A minibinder against bacterial dTDP-4-dehydrorhamnose reductase

The starting design was an 84-residue minibinder that met bacterial dTDP-4-dehydrorhamnose reductase with three strands, a loop and its second helix. Nothing here was measured: every structure and every effect is a prediction.

Target sequence: MTKHRVLVLGASGMAGHMMVRSLRQHKGYEVFGAARRDCPFVTDQLDVSDLTALRETLVRIKPDYVVNLAGALITQCKNEPESGIWLNSCLPHHLANFGREMDFRLIQLSTDCVFSGKAGQYVEDSLRDGDDNYARSKALGEVVNDYDLTIRTSKIGPELKPDGTGLMDWLFKQEGTITGYSQAYWSGVTTLEIARAVPHFIEQNITGLYHFAPSDKISKYELLKLLAEIWERPLEINAYADYKADKSLISTRTDFDYKVPTYREMLVRLKALMDENLDLYPHYNF

Starting binder: GSGTYSIKDGKLILHEPQYDIPYVFSQELFDNVDNLSDSQLNQLKRNADDYLEDIDDIEKKVDDKDDKDILELARKVIKKALER

Folding the sequences together gives this model.
Amino acid sequence: MTKHRVLVLGASGMAGHMMVRSLRQHKGYEVFGAARRDCPFVTDQLDVSDLTALRETLVRIKPDYVVNLAGALITQCKNEPESGIWLNSCLPHHLANFGREMDFRLIQLSTDCVFSGKAGQYVEDSLRDGDDNYARSKALGEVVNDYDLTIRTSKIGPELKPDGTGLMDWLFKQEGTITGYSQAYWSGVTTLEIARAVPHFIEQNITGLYHFAPSDKISKYELLKLLAEIWERPLEINAYADYKADKSLISTRTDFDYKVPTYREMLVRLKALMDENLDLYPHYNF
Amino acid sequence: GSGTYSIKDGKLILHEPQYDIPYVFSQELFDNVDNLSDSQLNQLKRNADDYLEDIDDIEKKVDDKDDKDILELARKVIKKALER
Repeated sequence: MTKHRVLVLGASGMAGHMMVRSLRQHKGYEVFGAARRDCPFVTDQLDVSDLTALRETLVRIKPDYVVNLAGALITQCKNEPESGIWLNSCLPHHLANFGREMDFRLIQLSTDCVFSGKAGQYVEDSLRDGDDNYARSKALGEVVNDYDLTIRTSKIGPELKPDGTGLMDWLFKQEGTITGYSQAYWSGVTTLEIARAVPHFIEQNITGLYHFAPSDKISKYELLKLLAEIWERPLEINAYADYKADKSLISTRTDFDYKVPTYREMLVRLKALMDENLDLYPHYNF
Repeated sequence: GSGTYSIKDGKLILHEPQYDIPYVFSQELFDNVDNLSDSQLNQLKRNADDYLEDIDDIEKKVDDKDDKDILELARKVIKKALER
């Protein structure tokens, strides 16, 4: 039985390194990681904004699947809109076109930030009403067809860089008292849980657009408390109730046989992984 | 307000969009700006232009002297952080 050949773009990032690590635990996969910066999870140094180099890499690797975790975050999209549009909007559609040409399927990660949070409990065909450059560029980069898969989710996890940009990295750097929104809702997952789900998406041949989220939403306040509890962070966390937003996602699809764990279950599993890999995460010791 | 800002109990609360959390400007923050960690300082500096724009917009909407004093306190916090 030949292995599935999987190329992960953004392989040095928060989601990317976890994706490469997790997929390599599966004997049915041969996993390649592409990023600009070298790290243990990178097999191919590549700037995905270089379309010629990207094409050459795809031709050489001959993947069956490309998992695209490369992208620009909020600050880059605001300050460098051309770069944000290229990475978040143009690149996914180029990858989809290459997939038709070279016979691979794209797995594209999208975000709950395509929604404004005014309505909450968004379903797949809800209006994407997020109005900043990040929201709009990510919305335009959603590839939806009968061949490829776009997964809308939100994520937390550890980063290889000591100066990360994610919520978990931020929390570990806090001292004393912080404040969290008790009426702003989130329904994301750990980067480990996304990585665990990808083999199931592949095996079950899921295509189109999928909302990947736990069955229940959580407020940002309760999420911060849960993170601090599990990682034993000595923080006082106050509630702030006057900011109201709900970016929670609901899946209406019934063709994917996968149970997303509870927030506590996902975070406990993530902590166990981090504890087993202290050499990757020395900056999260405390 | 619109849910993007609050002036309450001597504090200005703005939205920190990267982490989706509140950012609180207060007398306590002003008194402790010099003791912020590098990470805390960088978070404030990253958002400084947006927060100053927000403060300018809010000032057009408020008439109360105490509210205006809180807005000026927030500007002073940002100025002090940018000088570090």

On the binder's strands, S6 and I13 lay against target Y240, and H15 against target Y181 and Y243. Binder Q18 through P22 followed a surface that included target T165 to L167, W170, T179 to Y181 and K220. From the helix, binder S39, Q43 and D50 reached target K173, W170 and K78, respectively. Each variant was made from and compared with the current lead, initially this design.

The first variant, Q18S with S39T, was strongly disfavored by the calculation. Binder Q18 had hydrogen-bonded to the backbone of target T165, whereas the shorter serine only grazed target I74 and T75. Binder T39 still rested on target K173. Lost reach at position 18 may have mattered, although binder Y19 picked up a bond to the same backbone.

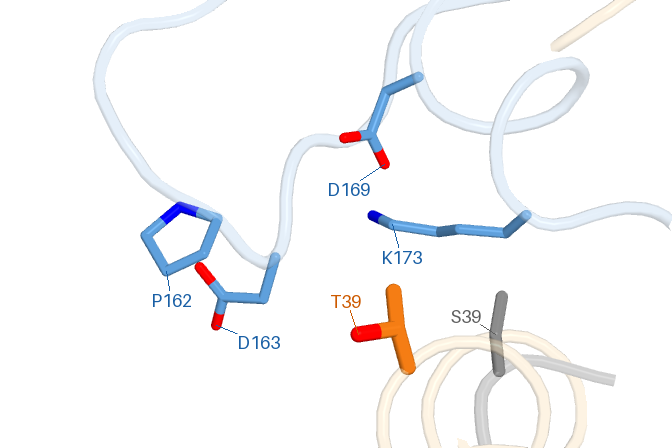
Binder S39T near target P162, D163, D169 and K173, with the old side chain gray, the new one orange and target residues blue. Here and below, any dashes link polar atoms that lie close in one sampled model; some don't hold up in repeat predictions, and the text doesn't count them.

For I21R with Q40E, the predicted effect was strongly negative. Binder I21 had lain against target W170, its backbone bonded to target Y181, while binder Q40 only brushed target Q174. The variant could not be placed reliably. A long, charged arginine plausibly fitted poorly where a compact hydrocarbon had been.

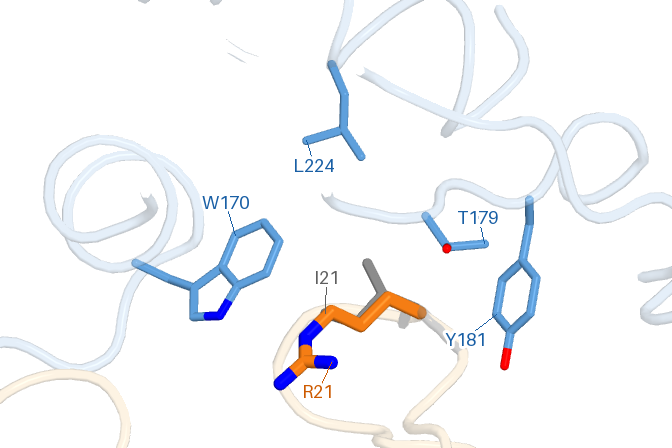
Binder I21R with target W170, T179, Y181 and L224.

I21F with S39W was predicted to bind more weakly. Binder F21 reached target L167 and L224 as well as W170, which binder W39 also touched. However, binder Q18 lost its bond to target T165, and binder Y19 lost its packing with target L167 and its bond to target K220. The larger rings may have crowded the neighboring loop.

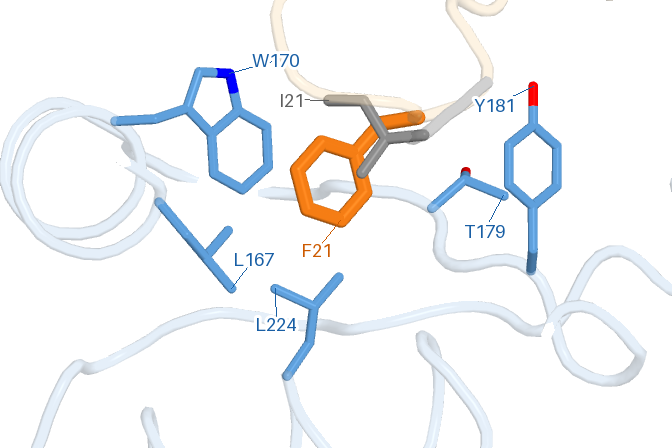
Binder I21F among target L167, W170, T179, Y181 and L224.

The calculation disfavored D50S with L82K. Serine removed the salt bridge from binder D50 to target K78, while binder position 82 had no lasting target contact before or after. Polar contacts appeared elsewhere, but the lost charge pair, or a lysine disturbing the binder's own fold, may have outweighed them.

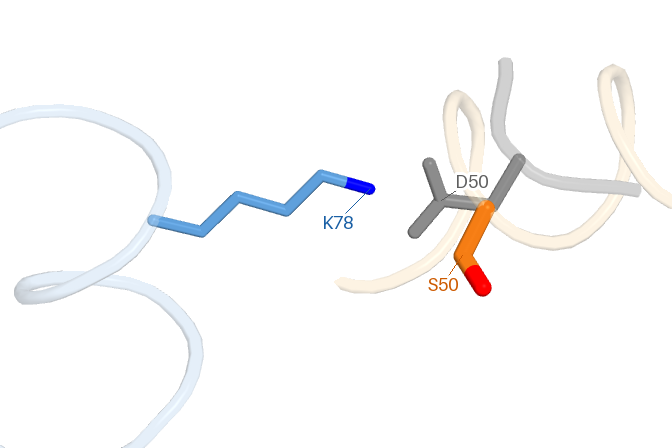
Binder D50S beside target K78.

Y19F with V33I had a negative predicted effect. Binder F19 lacked the tyrosine hydroxyl but kept the contacts with target G166, L167, W170 and K220, adding T165. Binder position 33 stayed out of the interface. These contacts do not explain the decline.

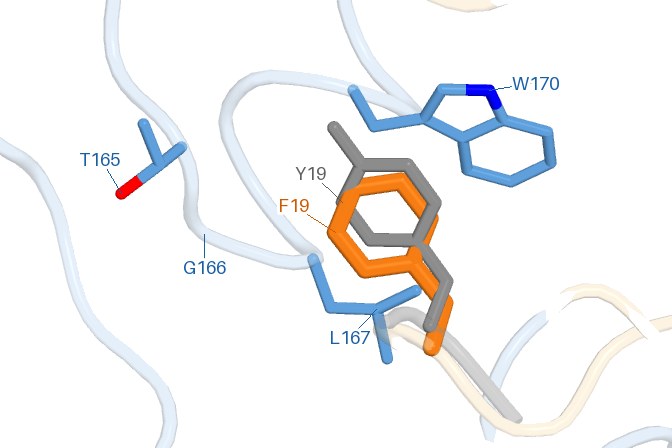
Binder Y19F with target T165, G166, L167 and W170.

P22A with D50Q was predicted to bind more weakly. Binder A22 kept target T179 and Y181 but lost G180, and the neutral binder Q50 gave up the salt bridge to target K78. The binder shifted, taking its Y19 off target W170. Either proline's rigid shape or aspartate's charge could have been holding it in place.

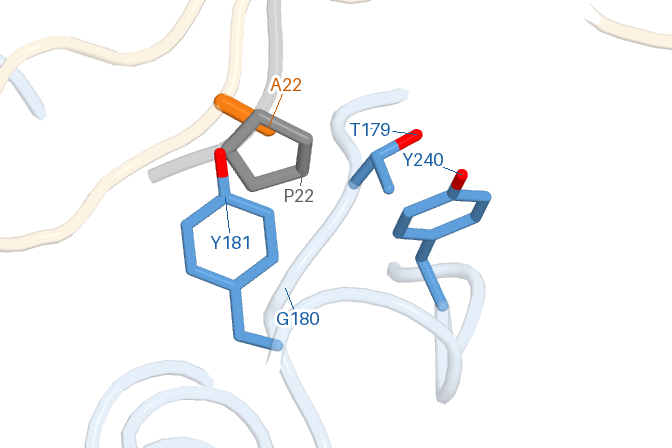
Binder P22A near target T179, G180, Y181 and Y240.

P17M with I21V was heavily disfavored by the calculation. Binder P17 had only skimmed target I74, and no dependable placement emerged for the variant. Valine may have been too short to cover target W170, or removing proline may have loosened the loop.

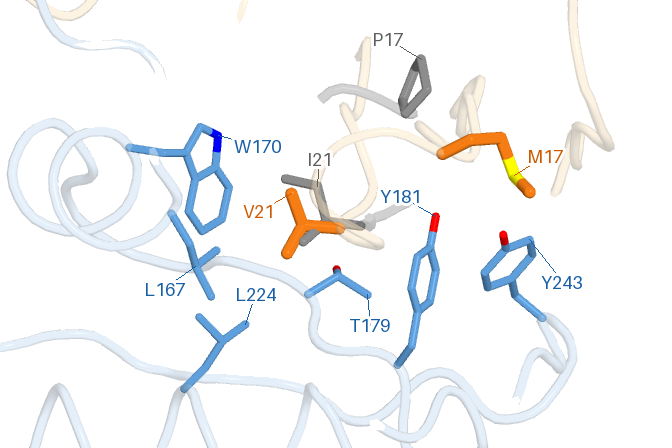
Binder I21V and P17M with target L167, W170, T179, Y181, L224 and Y243.

Q18E with Q43A was predicted to bind much more weakly. Binder E18 hydrogen-bonded to target T75 instead of the T165 backbone, and binder A43 lost the bond to target W170. Glutamate lacks glutamine's donor group, and alanine's side chain cannot hydrogen-bond at all, so both changes could have contributed.

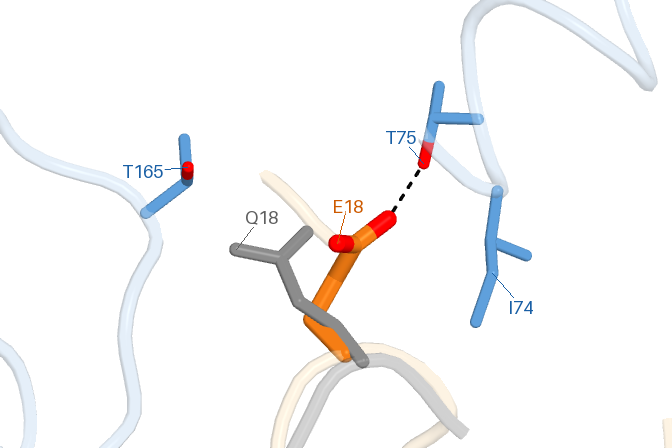
Binder Q18E near target I74, T75 and T165.

The predicted effect of G3S with Y19D was strongly negative. Binder G3 had made no lasting contact, but binder Y19 had covered target G166, L167 and W170. The variant had no reliable binding position, perhaps because a small, charged aspartate suited that nonpolar patch poorly.

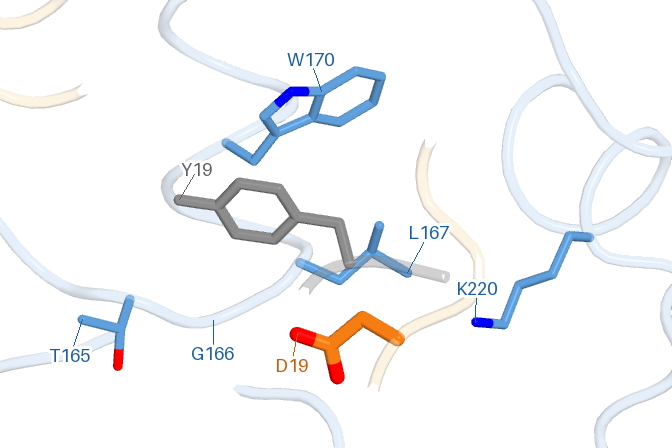
Binder Y19D with target T165, G166, L167, W170 and K220.

The calculation strongly disfavored E16K with Q18A. Binder E16 had scarcely met target Y181, while alanine removed the binder amide that bonded to target T165. The resulting arrangement was too uncertain to separate that loss from the charge reversal.

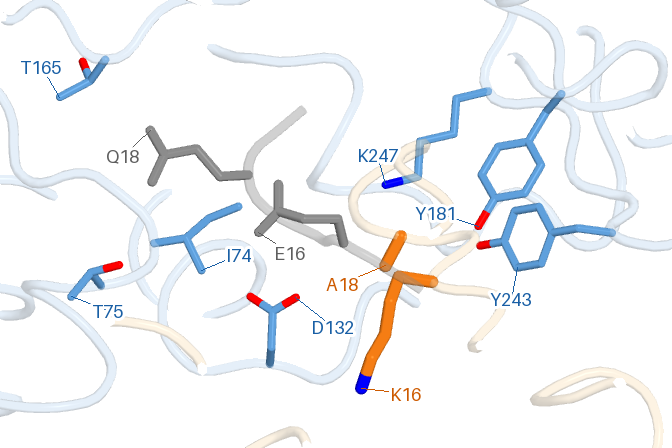
Binder Q18A and E16K, laid onto the earlier design's pose, with target I74, T75, D132, T165, Y181, Y243 and K247.

T4P with Y19L was predicted to bind more tightly and became the current lead. Binder P4 rested on target Y243, where threonine had made no lasting contact. Binder L19 preserved the packing with target G166, L167 and W170 and the backbone bond to target K220, so these needed no aromatic ring. Binder R46 gained a salt bridge to target D163, and binder Q43 now leaned on target W170 while bonding to target Q174 instead. Neither change was tested alone, and both were carried forward.

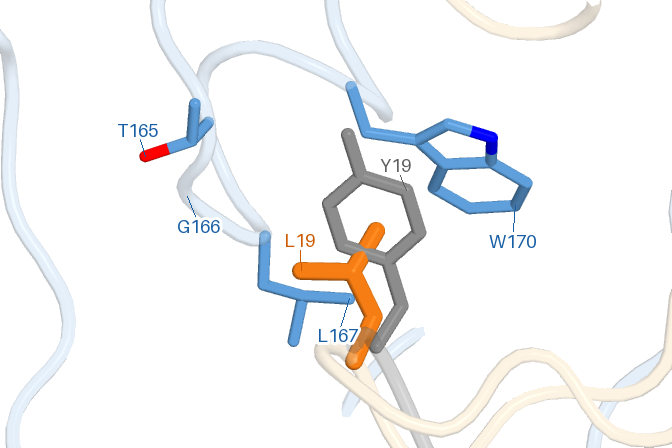
Binder Y19L with target T165, G166, L167 and W170.

I21T with Q40R had a strongly negative predicted effect. In the current lead, binder I21 covered target W170 and binder Q40 bonded to the backbone of target K173. The variant yielded no trustworthy complex. Threonine is branched like isoleucine, but was possibly too small and polar here.

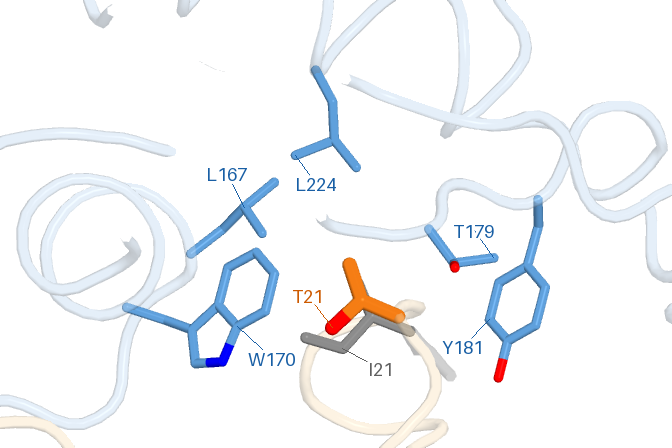
Binder I21T among target L167, W170, T179, Y181 and L224.

L19K with V24M was disfavored by the calculation. Binder K19 held none of leucine's contacts, binder M24 lost valine's faint touch on target T179, and the binder shifted. The cost of burying a charge against target L167 and W170 is a likely reason.

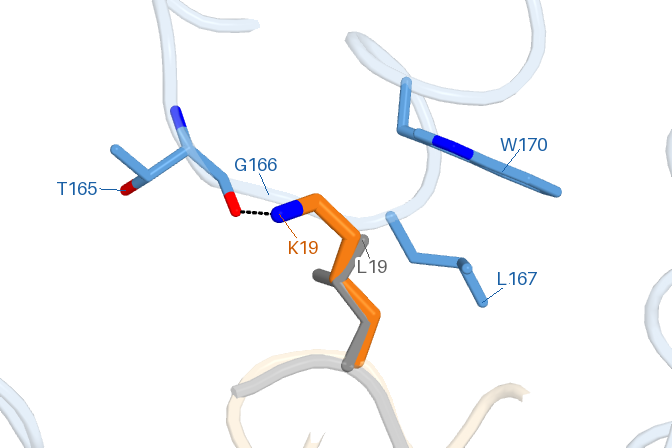
Binder L19K with target T165, G166, L167 and W170.

E16D with I58L was favored by the calculation, and both changes entered the current lead. Neither binder position had a lasting target contact before or after. Elsewhere, binder S6, S39 and Q43 gained hydrogen bonds to target Y240, Q174 and W170, respectively, while S6 and Q43 lost their packing and Q43 its bond to Q174. An indirect adjustment is possible, but the contacts leave the cause open.

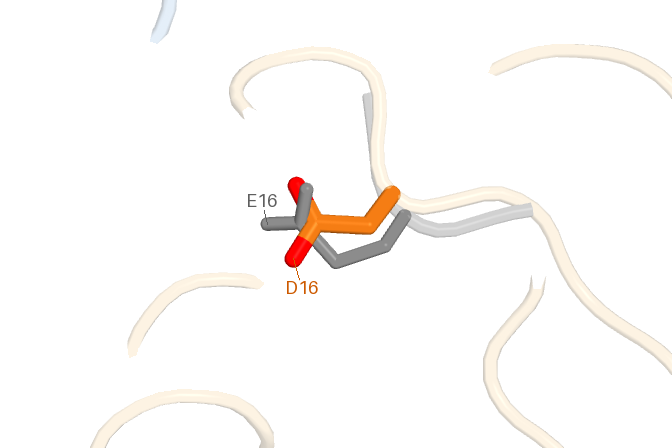
Binder E16D, with no target residue close enough to be drawn.

L19Q with D20W was predicted to bind far more weakly. Binder L19 had covered the nonpolar patch and binder D20 had lain against target K220. Neither replacement kept a lasting contact, and the binder sat differently. Added polarity at position 19, bulk at position 20, or both may have been responsible.

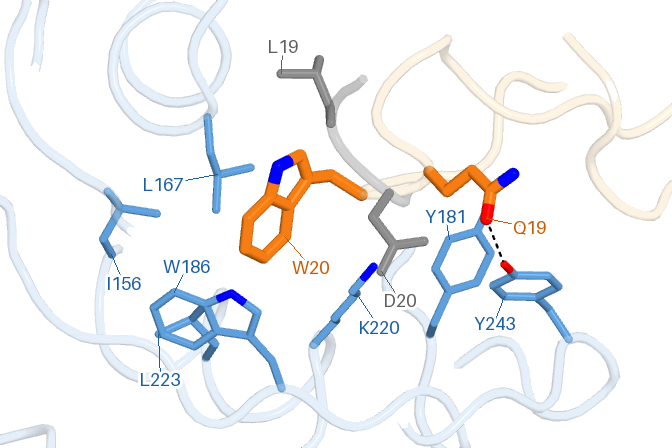
Binder D20W and L19Q with target I156, L167, Y181, W186, K220, L223 and Y243.

The best design overall carried T4P, E16D, Y19L and I58L. The calculation strongly favored it over the start, and its interface was predicted with confidence.

Final binder: GSGPYSIKDGKLILHDPQLDIPYVFSQELFDNVDNLSDSQLNQLKRNADDYLEDIDDLEKKVDDKDDKDILELARKVIKKALER

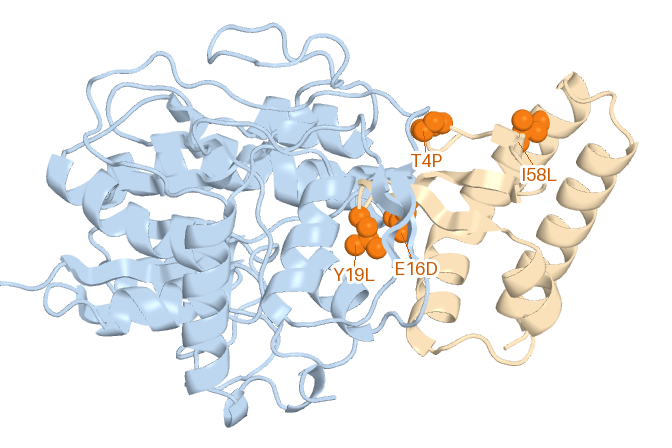
The whole final complex, with the target pale blue, the binder pale orange and side chains that differ from the start as orange spheres.

For this target, the predictions favor medium-sized aliphatic side chains around target L167 and W170: leucine at binder position 19 and isoleucine at 21, with backbone bonds to target K220 and Y181. Beside them, binder P22 covers target T179 to Y181, and binder P4, S6, I13 and H15 meet the target's tyrosines. The favored polar contacts come from glutamines at binder 18 and 43, a small serine at 39, and aspartate at 50 facing target K78.

The predictions argue against charged or strongly polar residues at binder 19 and 21, smaller or bulkier residues at 21, and giving up binder Q18 or D50. Because changes always came in pairs, each of these single-position preferences remains an inference.